Q: The surface this binder covers is a mostly helical face of an anti-sigma factor antagonist from Pseudomonadota, where nonpolar side chains and serines lie between charged edges.

The target is: MKHETKIDGTTVIVTFSGEIDLEHSPKAREVLLDGLDKGRSMIVDMSGVNVIDSSGVASLLEAFQLARNKGMDFYIAAITDPVFRVFKLARLETVFDIVDSVADGMDKV

The starting minibinder, 67 residues long, is: MDAYIENLIKLFRELREAVEERGFDREELRREVRRIAARYPFLSPEFVEGLIEYSEEDLEEAKRRRQ

Predicted complex (target, then binder):
Amino acid sequence: MKHETKIDGTTVIVTFSGEIDLEHSPKAREVLLDGLDKGRSMIVDMSGVNVIDSSGVASLLEAFQLARNKGMDFYIAAITDPVFRVFKLARLETVFDIVDSVADGMDKV
Amino acid sequence: MDAYIENLIKLFRELREAVEERGFDREELRREVRRIAARYPFLSPEFVEGLIEYSEEDLEEAKRRRQ
Repeated sequence: MKHETKIDGTTVIVTFSGEIDLEHSPKAREVLLDGLDKGRSMIVDMSGVNVIDSSGVASLLEAFQLARNKGMDFYIAAITDPVFRVFKLARLETVFDIVDSVADGMDKV
Repeated sequence: MDAYIENLIKLFRELREAVEERGFDREELRREVRRIAARYPFLSPEFVEGLIEYSEEDLEEAKRRRQ
């Protein structure tokens, strides 16, 4: 799993690529939580993520919960088909705000 | 709302533990997911069936990583 954090104005853009699974979810959690201290909104670019498991989902939910506690907007952007299928099975599309692209997320913040 | 999200986090952590730490086969996992889900009464039967399918896919991926 690779990750990058960018700050655009008051919005933190976190990009993941590869797999957010048991091995990588602690690092993904750390990156997300650290990013929430650096802005007023977060967009998680999932365009490079092709695998997610229950540990990765838990990490995303924890970041989402913290963002809500801070009054921050939190978007999942550019979700891939394999990951979206996982989200649908667990009904996470009703929990997360999902946008088609980082640009679409930026238009909402 | 905060309690709902908190419960989801706990649920997915329990599912991960069932898949990665308990050494279940597919049928044992199905039973364990139902037992876990019973502790979360807000889940519809349809949602629980989705969690079972989700966890079975999770198990298959975990097996691939171990091989």

How do they meet?

A: The binder lays its first and third helices against that face. The structures and the effects on binding are all predictions, and may be mistaken.

Q: What does F12N+R65N do?

A: Binder Phe12 rests on target Ser54, Val57, Leu61 and Ala90, while binder Arg65 forms salt bridges with target Asp21 and Asp53. The mutant is computed to be unfavorable, so the start remains the working design. No reliable bound arrangement emerges. Losing the ring, the charge or both could be responsible.

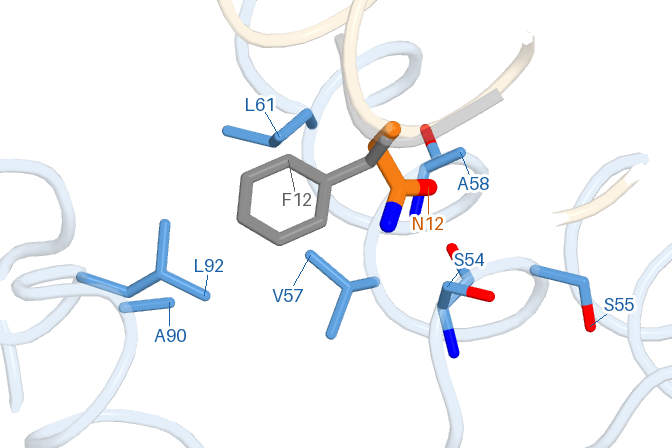
F12N is overlaid on the earlier pose near target Val57, Leu61 and Ala90, with the old side chain gray, the new orange and the target blue. Each close-up shows one of several predicted models, with close polar atoms joined by dashes; some don't hold up in repeat predictions, and the text doesn't count them.

Q: And E57Y+D58F?

A: Binder Glu57 pairs with target Arg85, and binder Asp58 hydrogen-bonds to target Ser54 beside the similarly charged Asp53. The result is computed to be neutral, and neither change stays. The tyrosine finds no lasting partner, while the phenylalanine meets target Ile52, Asp53 and Val86, perhaps offsetting the lost polar contacts.

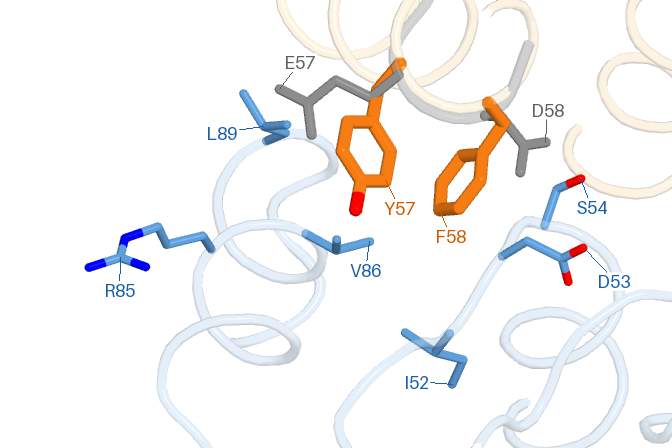
E57Y+D58F is shown with target Ile52, Asp53, Arg85 and Val86.

Q: What about R16K+F47Y+E57D?

A: Binder Arg16 touches target Leu22, Ser54 and Ser55, Phe47 lies on target Ala90 and Arg91, and Glu57 has its salt bridge. This too is computed to be neutral and is set aside. These conservative changes preserve most contacts, and the tyrosine's added hydrogen bond to the target's Ala90 backbone brings no evident net gain.

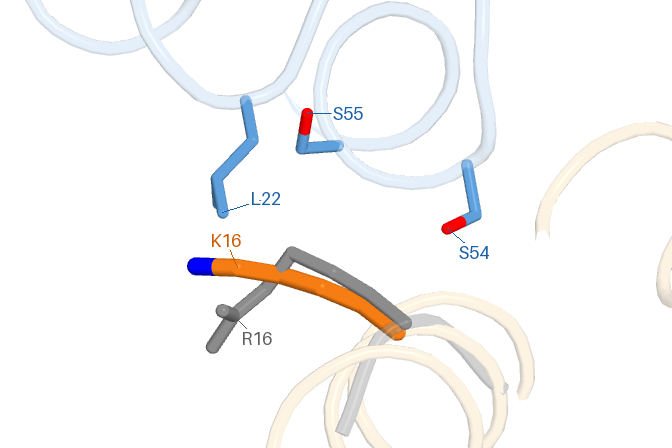
R16K is shown beside target Leu22, Ser54 and Ser55.

Q: How does R16A fare?

A: It removes most of the arginine lying against target Leu22 and the two serines. The change is computed to be favorable and enters the working design. Alanine still touches both serines, and binder Phe12 and Arg13 now reach target Ala58. A small side chain probably lets the helix settle closer than arginine or lysine allows.

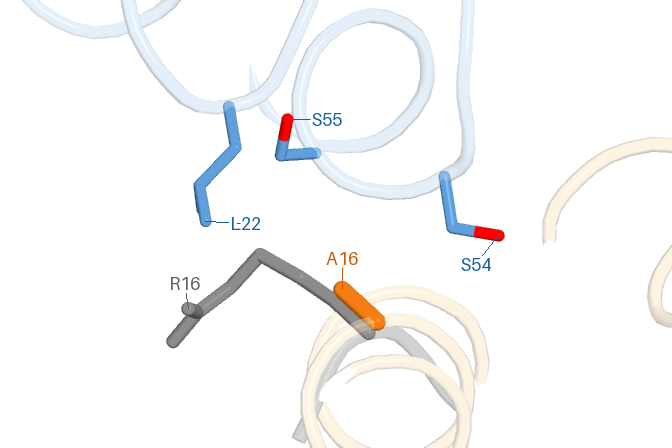
R16A is shown beside target Leu22, Ser54 and Ser55.

Q: What happens with L8I+R13M?

A: Binder Leu8 grazes target Leu61 and Val95. Binder Arg13 sits near target Arg29, touches Ala58 and forms a salt bridge with Glu62. Computed to be strongly unfavorable, the pair is dropped. The binder has no dependable placement, possibly because the salt bridge is gone or because isoleucine, branched near the backbone, fits the helix poorly.

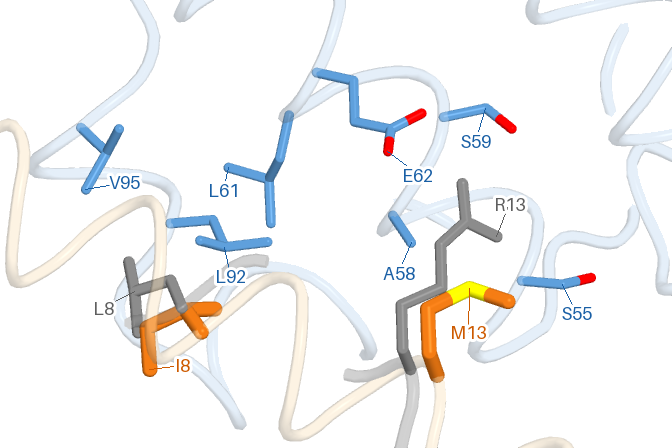
L8I+R13M appears with target Ala58, Leu61, Glu62 and Val95.

Q: And I5N?

A: Binder Ile5 lies across target Phe64, Gln65 and Arg68. Replacing it is computed to be unfavorable, so isoleucine stays. Asparagine keeps the Phe64 contact and hydrogen-bonds to Gln65, but that apparently cannot replace the broader nonpolar packing.

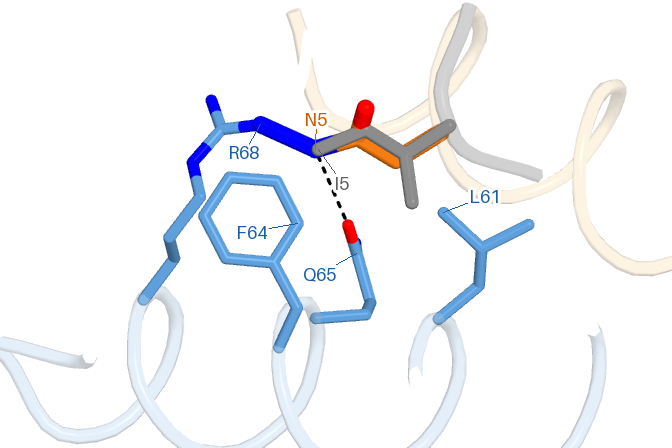
I5N appears with target Phe64, Gln65 and Arg68.

Q: What does G50E+E61R do?

A: Binder Gly50 skims target Leu89, and binder Glu61 touches target Val51 near the acidic Glu19. The mutant is computed to be neutral and is not kept. The new glutamate only brushes Leu89, and the arginine only brushes Val51 and Ile52. Any relief of repulsion may be offset by looser packing, as binder Arg65 also stops resting against target Asp21.

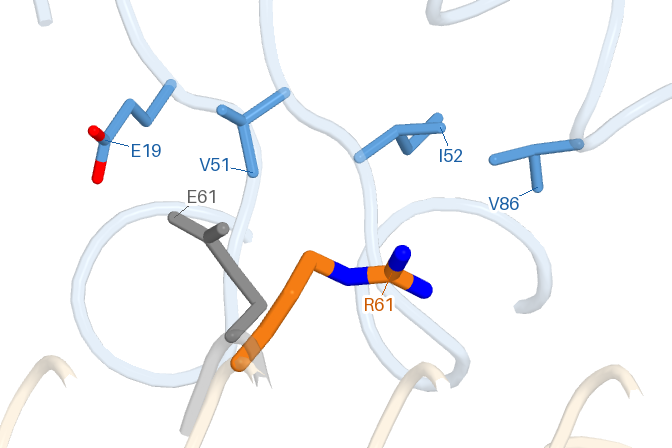
E61R is drawn near target Glu19, Val51 and Ile52.

Q: And Y54F+E61R?

A: Alongside the same Glu61 change, this alters binder Tyr54, which hydrogen-bonds to target Ser54 and contacts Val86 and Leu89. The pair is computed to be favorable, and both carry forward. Phenylalanine lies on target Asp53, Ser54 and Val86, and arginine on Val51, though binder Arg65 loses its bridge to Asp53. The site may prefer a ring without a hydroxyl, but Y54F is not tested alone.

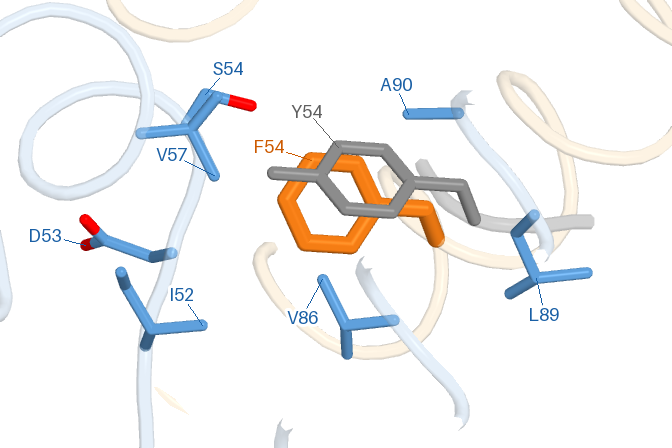
Y54F is drawn among target Asp53, Ser54, Val86 and Leu89.

Q: What comes of F12E+E46Q?

A: Binder Phe12 covers target Ser54, Val57, Ala58, Leu61 and Ala90, and binder Glu46 pairs with target Arg91. This mutant is computed to be highly unfavorable and is discarded. No convincing complex forms in the prediction. Burying a charge in a largely nonpolar patch is a likely cost, and the lost salt bridge may add to it.

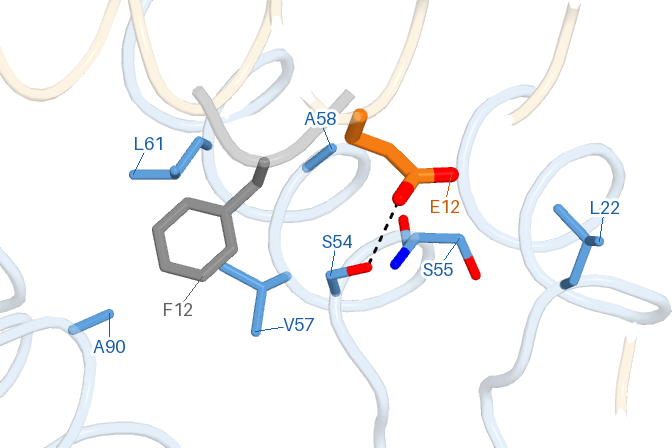
F12E is shown with target Val57, Ala58, Leu61 and Ala90.

Q: How about F47M+R65K?

A: Binder Phe47 sits on target Ala90 and Arg91, and binder Arg65 bridges to target Asp21. Together the changes are computed to be strongly favorable and join the working design. Methionine keeps both contacts, while lysine pairs with target Glu19 as well as Asp21. Binder Leu8 and Phe12 gain target Leu92, and Phe54 gains target Leu89, although Phe12 leaves target Leu61 and binder Asp58 loses its hydrogen bond. The flexible methionine may let the helices reseat, but the extra salt bridge could matter as much.

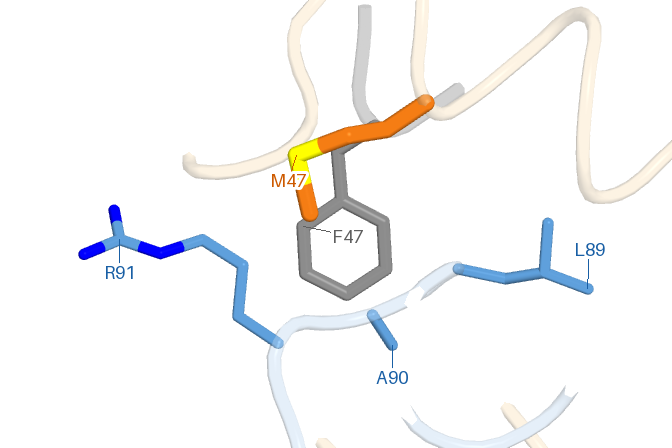
F47M is shown with target Leu89, Ala90 and Arg91.

Q: What does G50D+D58T+A62E do?

A: Binder Gly50 scarcely reaches target Leu89, Asp58 lies against target Asp53, and Ala62 has no stable partner. The combination is computed to be favorable, and all three are kept. The new aspartate rests on Leu89, and threonine touches Asp53 without a repelling charge. These gains may outweigh placing the new glutamate near target Asp21 and Asp53.

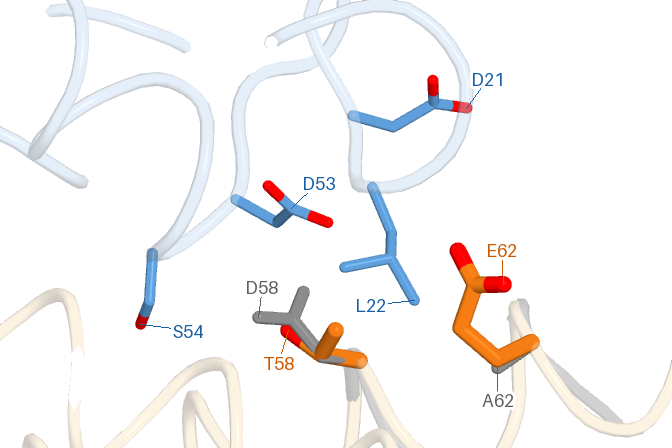
D58T+A62E appears near target Asp21, Asp53 and Ser54.

Q: And F12S+L51N+E62D?

A: Binder Phe12 now spans target Ser54, Val57, Ala58, Ala90 and Leu92. Binder Leu51 grazes target Leu89, and binder Glu62 neighbors the two target aspartates. The outcome is computed to be very unfavorable, and the working design stands. The mutant cannot be placed with confidence, plausibly because two nonpolar side chains become small and polar.

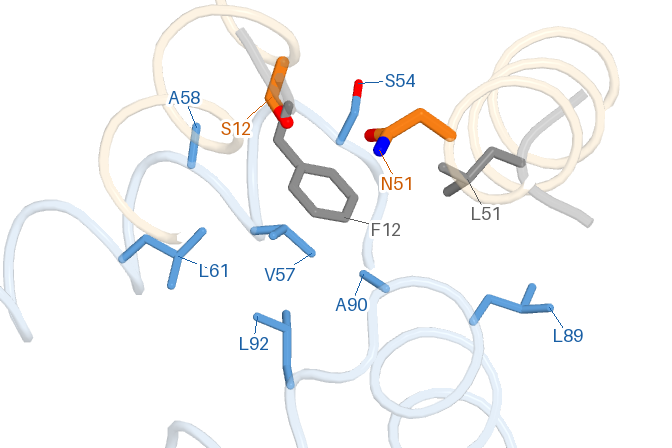
F12S+L51N appears with target Val57, Leu89, Ala90 and Leu92.

Q: What about E20R+G23R+S55N?

A: Binder Glu20 touches target Leu22, while binder Gly23 and Ser55 make no consistent contact. The set is computed to be neutral and is left out. Arg20 keeps the Leu22 contact and Arg23 finds none. Asn55 hydrogen-bonds to target Ser54, perhaps balancing binder Arg13's lost contacts with target Ala58 and Ser59.

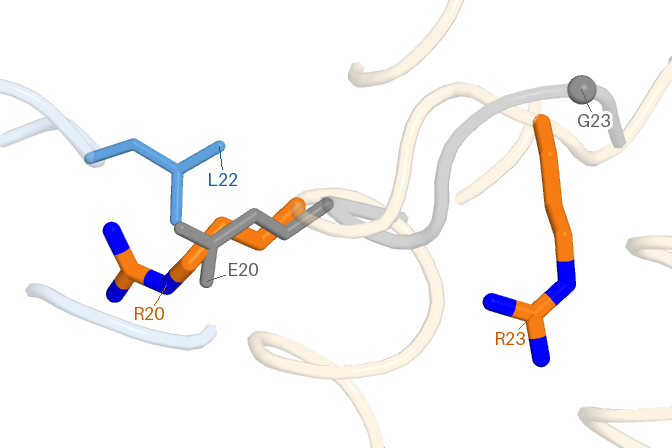
E20R+G23R is drawn with target Leu22.

Q: How does L8I+E62H fare?

A: Binder Leu8 rests on target Leu92, and binder Glu62 is near target Asp21 and Asp53. The pair is computed to be markedly unfavorable and is rejected. Isoleucine shifts to target Leu61, and histidine just grazes target Leu22. Binder Tyr4 gains a hydrogen bond to the target's Ala90 backbone, but Phe12 loses target Leu92. Both mutants containing L8I do badly, suggesting that leucine's shape matters, though neither isolates it.

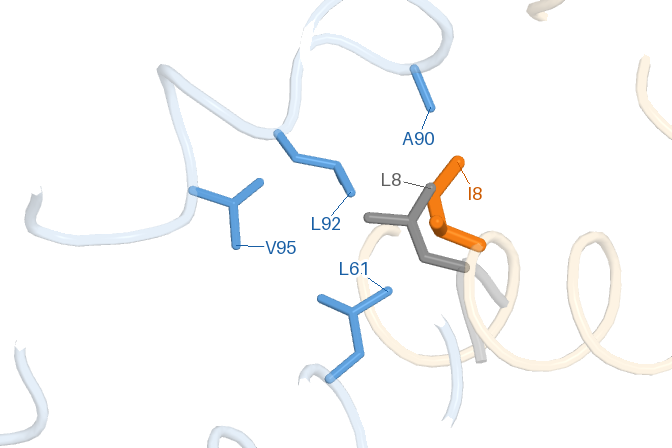
L8I is drawn among target Leu61, Leu92 and Val95.

Q: And E20R+S55N?

A: Again, binder Glu20 starts on target Leu22, and binder Ser55 lacks a steady partner. The effect is computed to be neutral, so nothing is adopted. Arginine only skims Leu22, and the same trade recurs: Asn55 bonds to target Ser54 while binder Arg13 loses target Ala58 and Ser59. Omitting G23R seems to matter little.

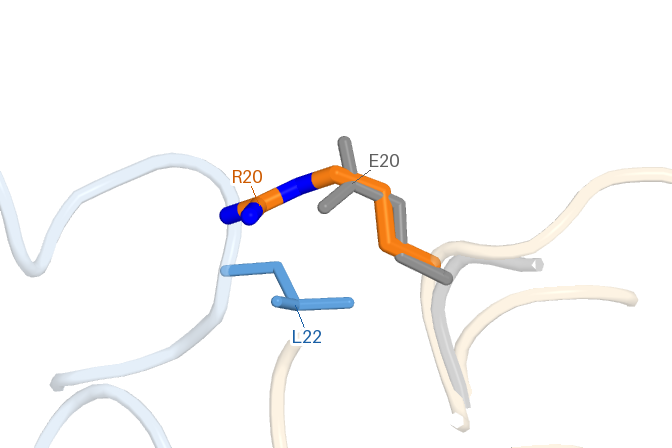
E20R is shown beside target Leu22.

Q: What does L51K do?

A: Binder Leu51 makes only glancing contact with target Leu89. The change is computed to be strongly unfavorable, and leucine stays. Lysine meets target Ala90, binder Met47 loses that contact, and binder Leu8 and Phe12 both lose target Leu92. The leucine probably supports the side chains that form the interface, a role poorly suited to a charged residue.

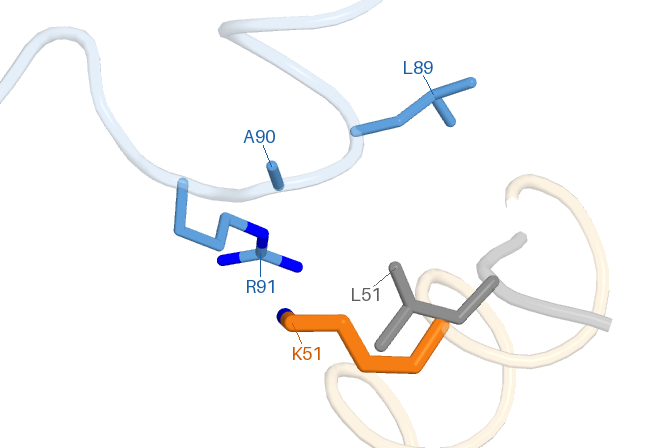
L51K is shown near target Leu89, Ala90 and Arg91.

Q: What about M1S+Y4H?

A: Binder Met1 brushes target Arg68, and binder Tyr4 leans on target Val95. This mutant is computed to be neutral and is passed over. Serine makes no lasting contact and histidine hardly reaches Val95, suggesting that these peripheral contacts contribute little.

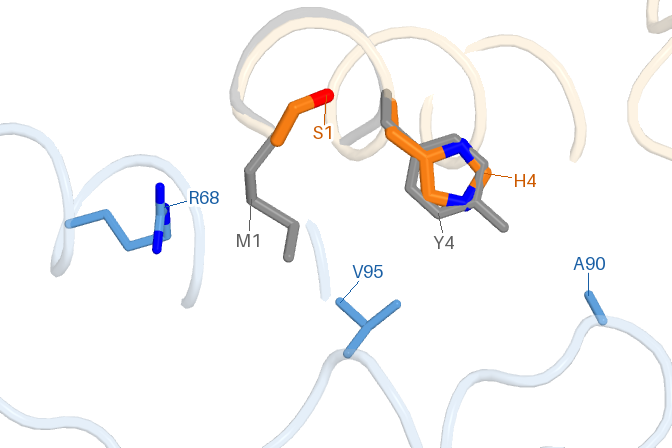
M1S+Y4H appears with target Arg68, Ala90 and Val95.

Q: And E6R+E20R?

A: Binder Glu6 hydrogen-bonds to target Gln65, and Glu20 touches target Leu22. Reversing both charges is computed to be neutral, leaving the working design unchanged. Arg6 grazes Gln65, Arg20 holds Leu22, and binder Arg13 again loses target Ala58 and Ser59. Neither changed position seems to demand a particular charge.

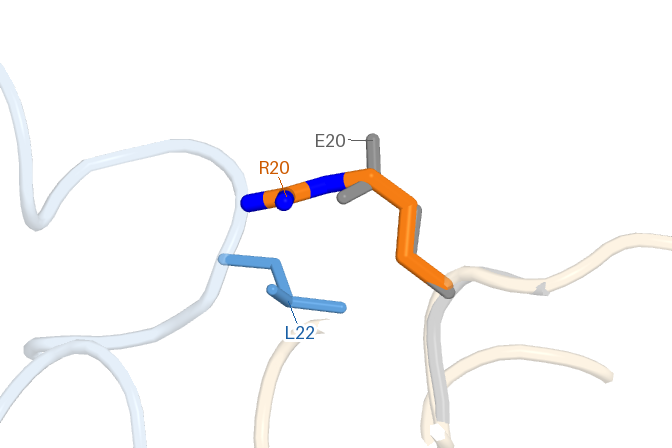
E20R appears next to target Leu22.

Q: Which design comes out best?

A: It carries R16A+F47M+G50D+Y54F+D58T+E61R+A62E+R65K. It is computed to be far more favorable than the start, with a confidently predicted interface.

Its sequence is: MDAYIENLIKLFRELAEAVEERGFDREELRREVRRIAARYPFLSPEMVEDLIEFSEETLEREKRKRQ

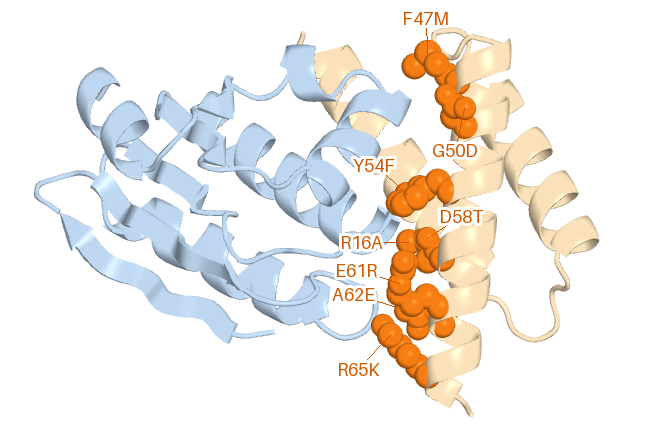
The whole final complex has the target in pale blue and the binder in pale orange, with side chains that differ from the start as orange spheres.

Q: What does this target want from a binder?

A: The predictions favor a nonpolar center. On the binder's first helix, that means Ile5 against target Phe64, Ile9 against target Leu61, Leu8 against target Leu92, and Phe12 over target Val57, Ala58 and Ala90. Binder Arg13 supplies a positive partner for target Glu62, and a small residue at position 16 suits target Ser54 and Ser55.

On the third helix, the favored design puts Met47 and Phe54 against the target's Val86, Leu89 and Ala90 patch, uncharged Thr58 beside target Asp53, and Lys65 by target Glu19 and Asp21. These arrive in combinations, so their individual worth is uncertain.

The predictions disfavor asparagine at binder position 5 and lysine at the supporting position 51. With less certainty, since other changes accompany them, they also argue against polar replacements for Phe12 and isoleucine at position 8. An extra hydrogen bond is not expected to make up for disturbed nonpolar packing.